The target is a PIN domain-containing protein from Bacteroidota.

Target sequence: MKDREIKVIFDTNVWISFLIGKSLSKLKHLISNGVVKIVTTDQLLLEIKKVSQREKLKKYFPPDSVNDLIDLLESIAVKVEISPTHFVSRDPKDNFLLDLIDYAKADFLVTGDKDLLELNPFKTAQIVTPSTFASVLERY

Starting nanobody binder, numbered sequentially rather than by an antibody scheme: QVQLVESGGGLVRTGGSLRLSCAASGSSNYIFIAKWYRQAPGLQREWIATIGTILFTKYASSVEGRFTGSRENEETVYLYLNNLEPEDTAVYYCEVFPISDDDDYWGQGTQVTVSS

Predicted structure:
């Protein structure tokens, strides 16, 4: 049906949830089959590292699993350089995700953040919850 | 601040069914993952189910086929317990993931008692 990859931004919590749920292998299949193309930026990679170092989360992560995720993203994701141009979210630290949408022409931003969800749609992207995005994936 | 409430426990006979619920009280945050555990008296907590985000739900072998997890909405998940056996008697806990440094994501638990 579609002959183009879906460009997707997952926010930090989505990435952390993949680690906690040990579900990265299923995501790798979607990437290798050409369904999904991951879009990221250095700021998001740094945030993943920072959040994963919280003491209450460390117990869920096998040794090196976070570094393995970062290495994977460095090798397979489209990493985009961004500059601050959007200040519409009430949480300033989330504005870089809006910049990433714009610079990468992303198709989706997947997030649980209600401030971002209220902006749906934004530029080229639908801003959706993980549950909604799962429904999108079922069509492929 | 997120507060977890487990509910739906009770006393049932062998072969009975219950629906447990895990709700994030006082929060508008999305539950990314809910993990269910149970603890019988004198034993350590045992993982039994993960209701995941996006791509999977997983079960421990001891409950697979009998227990089913589902998401009701952004802030509530269920665990359906079917064909209950006396060995399923325990306090059932859920643990959810949203990001917060300040809280343990365990509730007080809900008691399930299965009689012969």
């Amino acid at each position: 049906m579609k002959d183009r990859e879906i460009k997707v931004i997952f926010d930090t919590n989505v990435w952390i949830s993949f680690l906690i749920g040990k579900s990265l292998s299923k995501l790798k299949h979607l990437i290798s089959n050409g369904v999904v193309k991951i879009v990221t930026t250095d700021q998001l990679l740094l945030e993943i590292k920072k959040v994963s170092q919280r003491e209450k989360l460390k117990k869920y992560f096998p040794p090196d699993s976070v570094n393995d995720l970062i290495d994977l993203l460095e090798s397979i994701a489209v990493k985009v350089e961004i500059s601050p141009t959007h200040f519409v979210s009430r949480d300033p630290k989330d504005n870089f995700l809006l910049d990433l949408i714009d610079y990468a022409k992303a198709d989706f931003l997947v997030t649980g953040d209600k401030d971002l969800l209220e902006l749906n749609p934004f530029k080229t992207a639908q801003i959706v919850t993980p549950s909604t995005f799962a429904s999108v994936l079922e069509r492929y | 601040q997120v507060q977890l409430v487990e509910s739906g426990g009770g006393l049932v006979r062998t072969g009975g069914s219950l629906r447990l619920s895990c709700a994030a009280s006082g929060s508008s945050n999305y539950i990314f993952i809910a993990k269910w555990y149970r603890q019988a008296p004198g034993l350590q907590r045992e993982w039994i189910a993960t209701i995941g985000t996006i791509l999977f739900t997983k079960y421990a072998s001891s409950v697979e086929g009998r227990f089913t997890g589902s998401r009701e909405n952004e802030e509530t998940v269920y665990l359906y317990l079917n064909n209950l056996e006396p060995e399923d008697t325990a306090v059932y806990y859920c643990e959810v993931f949203p990001i917060s440094d300040d809280d343990d994501y365990w509730g007080q638990g809900t008691q399930v008692t299965v009689s012969s």

Every structure and outcome described here is a computed prediction, and none rests on a binding measurement.

Replacing Tyr30 with Asn and Phe32 with Val in the binder is expected to lower affinity for the target sharply. Both residues lie in CDR1. In the starting design, Tyr30 rests against Gly112, Thr129 and Pro130 of the target and hydrogen-bonds to its Ser131, while Phe32 covers the target's Asn13, Val14, Ser17, Gly112 and Pro130. The mutant cannot be placed on the target with confidence, so its contacts are unknown. Exchanging two aromatic rings for short side chains probably leaves this surface poorly covered, although the loss cannot be assigned to either replacement. The starting design remains the incumbent.

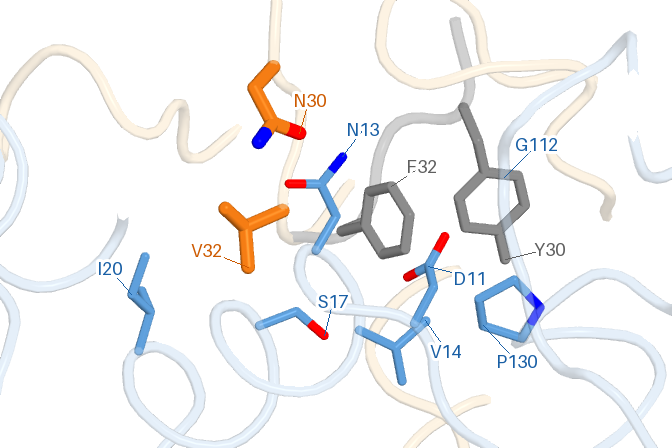
Tyr30 to Asn and Phe32 to Val near target Asn13, Val14, Ser17, Gly112 and Pro130, with old side chains in gray, new ones in orange and target residues in blue. These views use one predicted model apiece and draw its polar contacts as dashes; the description keeps to bonds found in a majority of the models.

The model indicates that Phe97 to Gly weakens the interface with the target. In the incumbent, this CDR3 ring sits against a largely hydrophobic helical patch of the target, formed by Ile16, Ile20 and Leu57 together with Asn13 and Ser17. Glycine has no side chain to offer the patch and also makes the loop more flexible, either of which could explain the decline. No reliable binding mode emerges, and Phe97 stays.

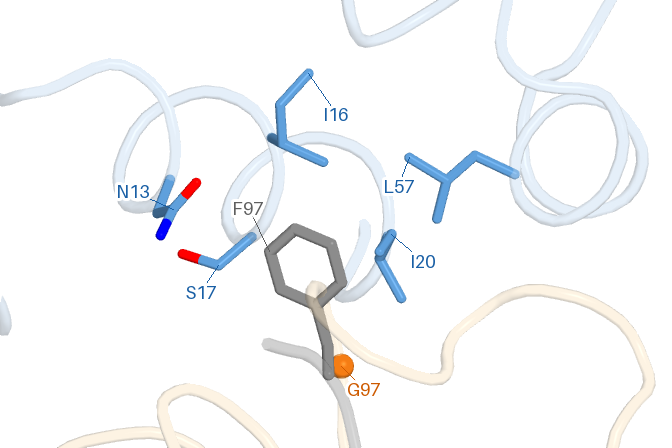
Phe97 to Gly, overlaid on the earlier pose, with target Asn13, Ile16, Ser17, Ile20 and Leu57.

Following Tyr30 to His, Phe32 to Val and Phe97 to Tyr, predicted binding to the target is reduced. The mutant shrinks both CDR1 rings that flank the target's Gly112 and Pro130, and adds a hydroxyl to the CDR3 ring facing its Ile20 and Leu57. Lost packing and a polar group in a nonpolar setting are both plausible causes. The pose is too uncertain to distinguish them, and none of the replacements is kept.

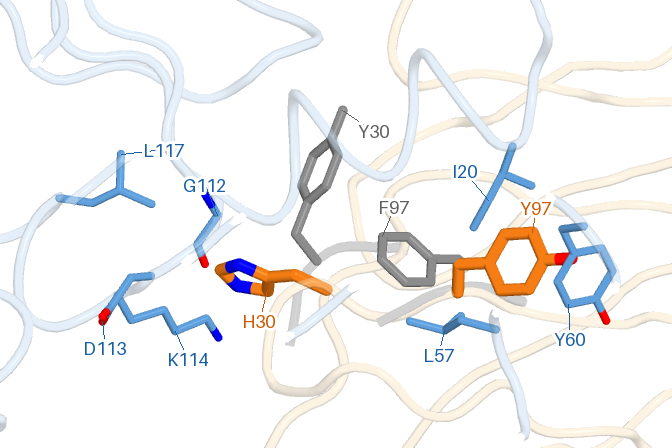
Tyr30 to His and Phe97 to Tyr, overlaid on the earlier pose, with target Ile20, Leu57, Tyr60, Gly112 and Lys114.

Ile99 to Leu with Asp101 to Asn, both in CDR3, is expected to lower affinity for the target. In the incumbent, Ile99 leans on the target's Asn13, and Asp101 only grazes its Arg54 and Lys56. The first replacement moves a branch point in the side chain, and the second removes a negative charge near basic residues. Shape or electrostatics could therefore be responsible, but the mutant has no dependable pose to inspect. The incumbent stands.

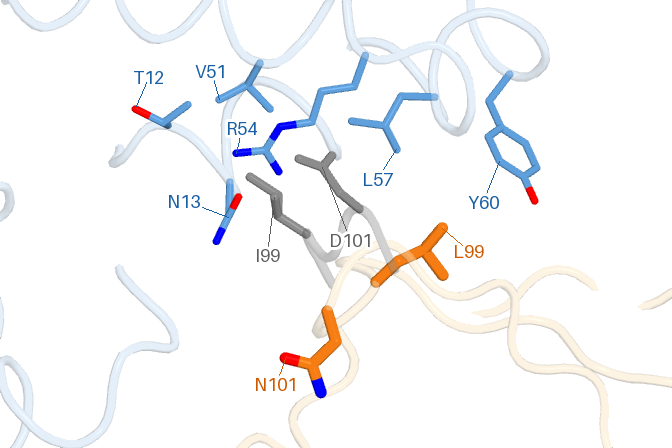
Ile99 to Leu and Asp101 to Asn, with target Asn13, Val51, Arg54 and Leu57.

According to the model, Phe32 to Tyr strengthens the interface with the target. The CDR1 ring still lies against the target's Asn13, Val14, Gly112 and Pro130, though no longer Ser17, and the residue now hydrogen-bonds to the target's Asp11 and Gly112 backbone. Nearby, binder Asn29 gains a hydrogen bond to target Lys114. Tyrosine seems to suit this site because it preserves aromatic packing while bringing a hydroxyl within reach of polar loop atoms. This mutant becomes the incumbent.

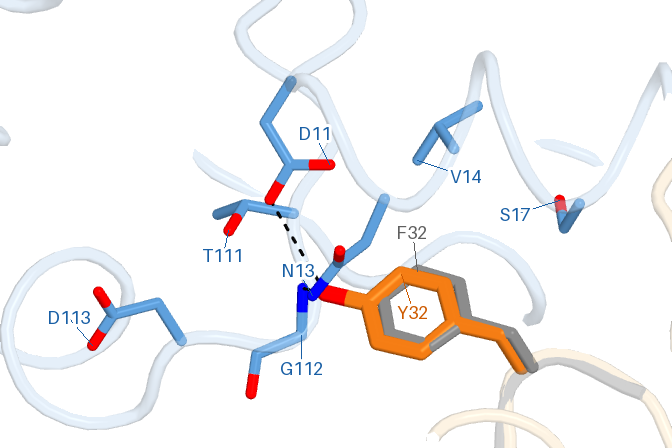
Phe32 to Tyr, with target Asp11, Asn13, Val14 and Gly112.

With Asp102 to Tyr and Asp103 to Leu, modelled binding to the target is reduced. Both CDR3 aspartates make only marginal contact with the target's Lys56. In the mutant, Tyr102 packs against target Val51, Arg54 and Leu57, and Leu103 against Lys56. At the other end of the site, however, the hydrogen bonds from binder Tyr32 to target Asp11 and from binder Asn29 to target Lys114 disappear. The added packing may not repay those losses and the removal of negative charge beside a basic surface. Both aspartates are retained.

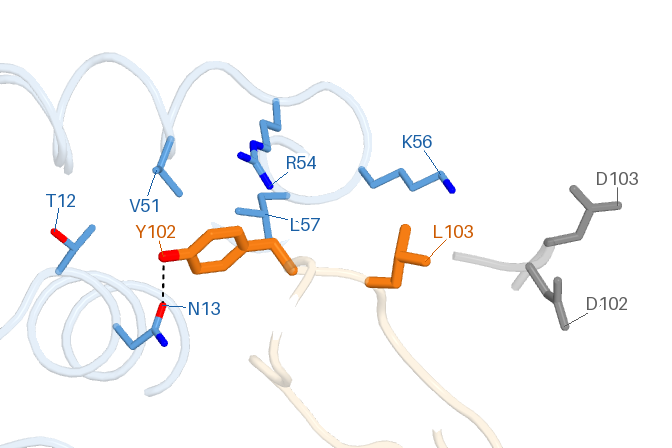
Asp102 to Tyr and Asp103 to Leu, with the old binder overlaid on the new pose, beside target Val51, Arg54, Lys56 and Leu57.

The combination of Tyr30 to Glu, Glu95 to Asp and Asp101 to Ala is expected to lower affinity for the target greatly. It removes the CDR1 ring lying on the target's Gly112, Thr129 and Pro130. It also shortens the CDR3 side chain that forms a salt bridge with target Lys59 and a hydrogen bond with target Tyr60. Asp101 bonds to target Lys56 through its backbone, which alanine could in principle still do. The mutant yields no trustworthy pose, so the individual effects remain unresolved, and it is set aside.

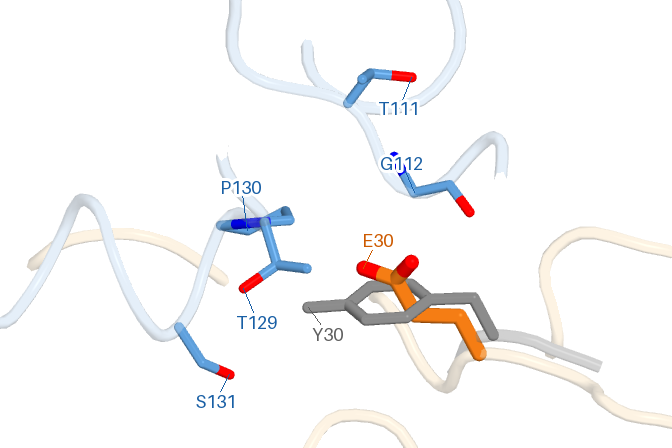
Tyr30 to Glu, with target Gly112, Thr129, Pro130 and Ser131.

The model finds that Lys35 to Tyr greatly weakens the interface with the target. Lys35, at the end of CDR1, donates a hydrogen bond to the backbone of the target's Ile20. Tyrosine instead packs against target Ile20 and Tyr60, and the bond between binder Asn29 and target Lys114 is also lost. A slender, flexible amine donor appears to serve this backbone site better than a bulky ring, even one that adds packing. Lys35 stays.

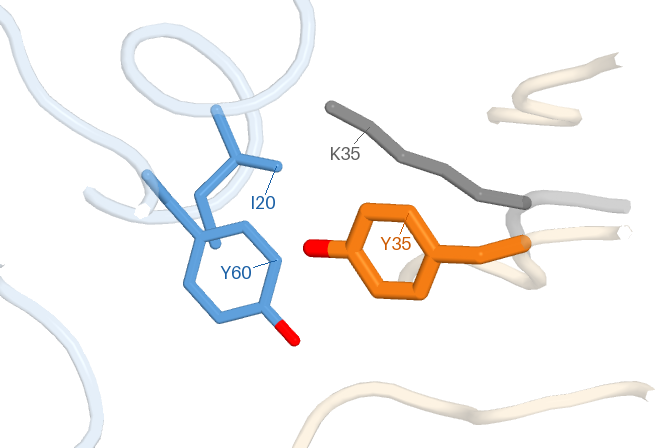
Lys35 to Tyr, with target Ile20 and Tyr60.

Following Lys58 to Asp, predicted binding to the target is enhanced. Lys58, in CDR2, just brushes the target's Lys22, and the aspartate makes no persistent contact at all. Elsewhere, binder Tyr32 gains packing against target Asp11, and binder Ile54 against target Phe10. Direct contacts at position 58 do not explain the improvement, but relief of repulsion between the neighbouring lysines is a reasonable inference. Asp58 enters the incumbent.

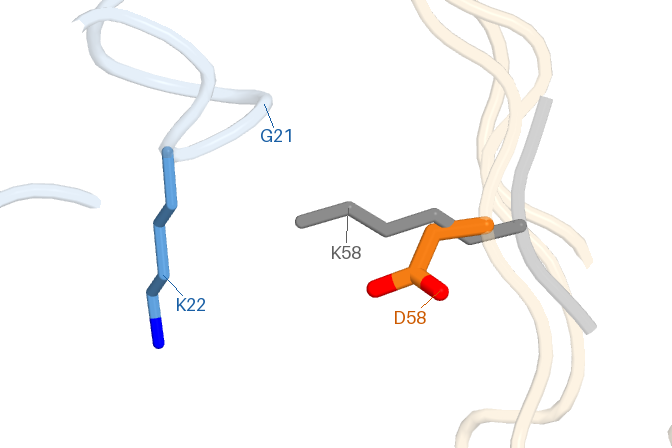
Lys58 to Asp, with target Gly21 and Lys22.

Together, Tyr30 to Trp, Tyr32 to Asn and Thr53 to Gly are expected to lower affinity for the target steeply. Tryptophan enlarges the ring at position 30 and lacks its hydroxyl. Asparagine is probably too short to reproduce the packing of Tyr32 and its hydrogen bonds to the target's Asp11 and Gly112. Thr53, in CDR2, has only slight contact with target Ser17 and Phe18 at this stage. The model cannot settle on a pose, and while disruption of CDR1 is a likely cause, no single replacement is isolated. The incumbent is unchanged.

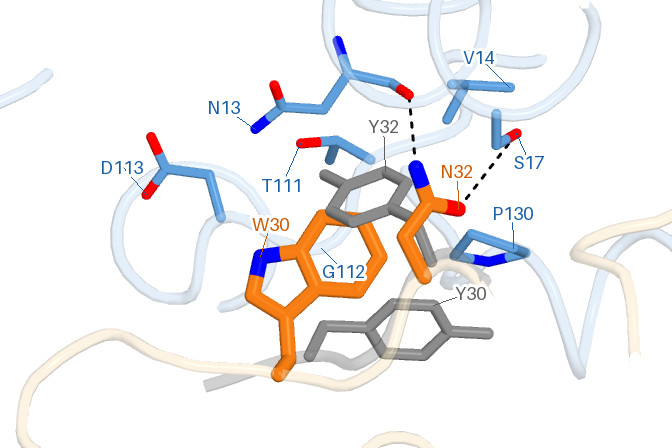
Tyr30 to Trp and Tyr32 to Asn, with target Asn13, Val14, Gly112 and Pro130.

In the model, Glu95 to Trp with Asp102 to Glu strengthens the interface with the target. Trp95 gives up the salt bridge to target Lys59 and the hydrogen bond to target Tyr60, but still packs against that tyrosine. Glu102, longer than the aspartate that scarcely reached target Lys56, forms a salt bridge with target Arg54 and lies along Lys56 and Leu57. The binder also shifts: its Leu55 and Phe56 gain contact with target Ala134 and Leu27, respectively, while its Tyr32 loses the bond to target Asp11. A broader aromatic face and a longer acidic side chain could each contribute, and both are carried into the new incumbent.

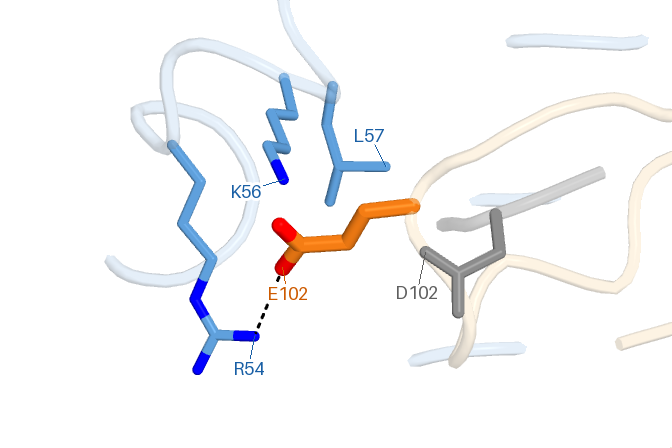
Asp102 to Glu, with the old binder overlaid on the new pose, beside target Arg54, Lys56 and Leu57.

After Thr53 to Ser, computed binding to the target is reduced. In the shifted pose, Thr53 hydrogen-bonds to the target's Ser17 and packs against its Ser17, Phe18 and Pro130. Serine keeps the hydrogen bond but loses the packing. Binder Ile54 gains hydrophobic contacts, while the neighbouring Leu55 and Phe56 lose theirs with target Ala134 and Leu27. In this background, the threonine methyl group appears to help seat CDR2, and the incumbent keeps it.

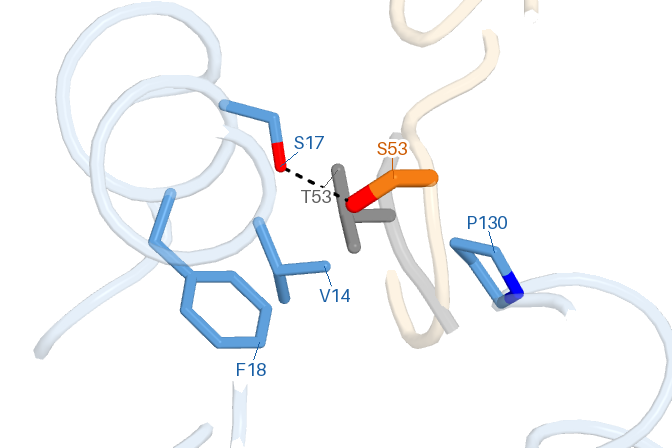
Thr53 to Ser, with target Val14, Ser17, Phe18 and Pro130.

Phe97 to His in the binder is expected to lower affinity for the target. Phe97 now lies among the target's Ile20, Leu57 and Tyr60. Histidine still reaches Ile20 and Tyr60 but not Leu57, which also loses contact with binder Glu102. Taken with the glycine mutant, this suggests that the patch prefers a large nonpolar ring to a smaller or more polar residue. Phe97 is retained.

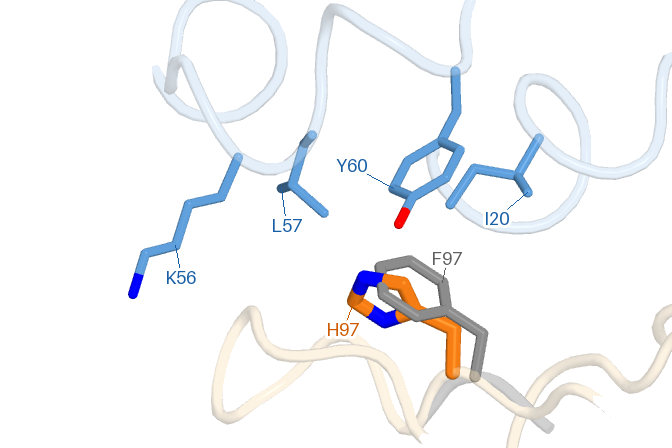
Phe97 to His, with target Ile20, Leu57 and Tyr60.

The model indicates that Ser28 to His, Thr53 to Ser and Ser100 to Gly together strengthen the interface with the target. His28 only skims the target loop from Asp113 to Asp115, where Ser28 packed against Lys114. Ser53 keeps its hydrogen bond to target Ser17 and, this time, the packing against Phe18 and Pro130. Ser100 hydrogen-bonded to target Asn13, and Gly100 bonds through its backbone to both Asn13 and Arg54, perhaps helped by glycine's conformational freedom. CDR1 also rearranges. Binder Tyr30 leaves target Pro130 and Ser131, packs against Lys114 and forms a backbone-to-backbone hydrogen bond with Gly112, while the backbone of binder Ser27 bonds to target Lys114. Because Thr53 to Ser is unfavorable alone, the gain presumably comes from the other replacements or from the combination. All three join the incumbent.

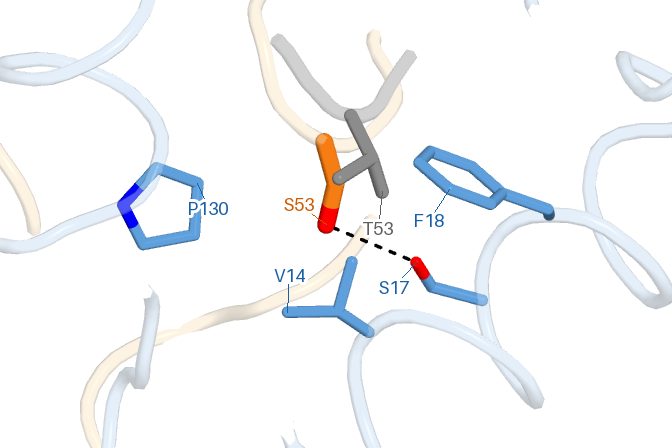
Thr53 to Ser, with target Val14, Ser17, Phe18 and Pro130.

Following Tyr30 to Trp, predicted binding to the target is greatly reduced. Tyr30 nestles against the target's Gly112, Lys114, Leu117 and Thr129, whereas tryptophan touches only Gly112 and loses the backbone hydrogen bond to it. Binder Ser27 and Tyr32 also lose hydrogen bonds to target Lys114 and the Asp113 backbone, respectively. The larger ring seems not to fit, and probably displaces CDR1 from the target loop. Tyr30 stays.

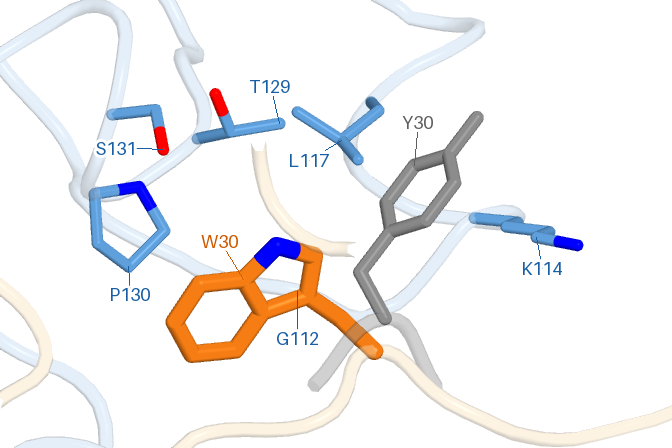
Tyr30 to Trp, with target Gly112, Lys114, Leu117 and Thr129.

The best design overall carries Ser28 to His, Phe32 to Tyr, Thr53 to Ser, Lys58 to Asp, Glu95 to Trp, Ser100 to Gly and Asp102 to Glu. Its interface is modelled with confidence, and it is predicted to bind far better than the starting design.

Final sequence: QVQLVESGGGLVRTGGSLRLSCAASGSHNYIYIAKWYRQAPGLQREWIATIGSILFTDYASSVEGRFTGSRENEETVYLYLNNLEPEDTAVYYCWVFPIGDEDDYWGQGTQVTVSS

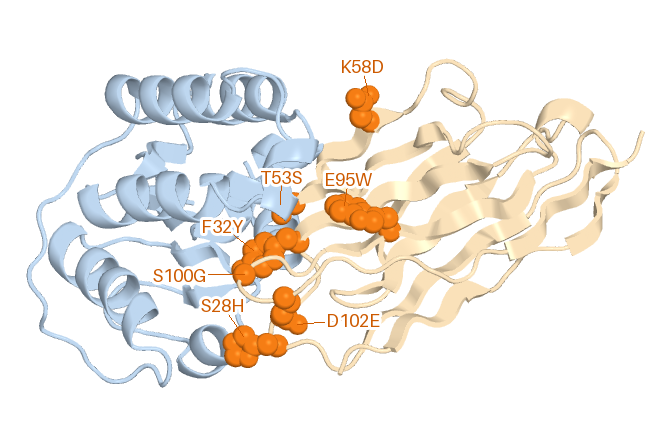
The whole final complex, with the target in pale blue, the binder in pale orange and the side chains that differ from the start as orange spheres.

The predictions favor a binder that holds the target's Asp11 and the loop around Gly112 with tyrosines at CDR1 positions 30 and 32. Tyr32 combines packing with hydrogen bonds, and every mutant that replaces Tyr30 fares worse, although only tryptophan is tested alone. In CDR2, hydrophobic Ile54, Leu55 and Phe56 cover the target's Phe18, Leu27, Phe133 and Ala134, beside a small hydroxyl-bearing residue at position 53 that bonds to target Ser17. In CDR3, the target's Ile20, Leu57 and Tyr60 are best met by Phe97, accompanied by Trp95, while Ile99 and Gly100 engage target Asn13.

Around this core, the predictions favor acidic residues near the target's lysines and arginine: Asp58 near Lys22, framework Glu75 at Lys114, and the acidic end of CDR3 near Arg54 and Lys56. They disfavor shrinking the CDR1 rings, enlarging position 30 to tryptophan, making position 97 smaller or more polar, and trading Lys35 or the acids at 102 and 103 for bulky uncharged side chains, even where those add packing.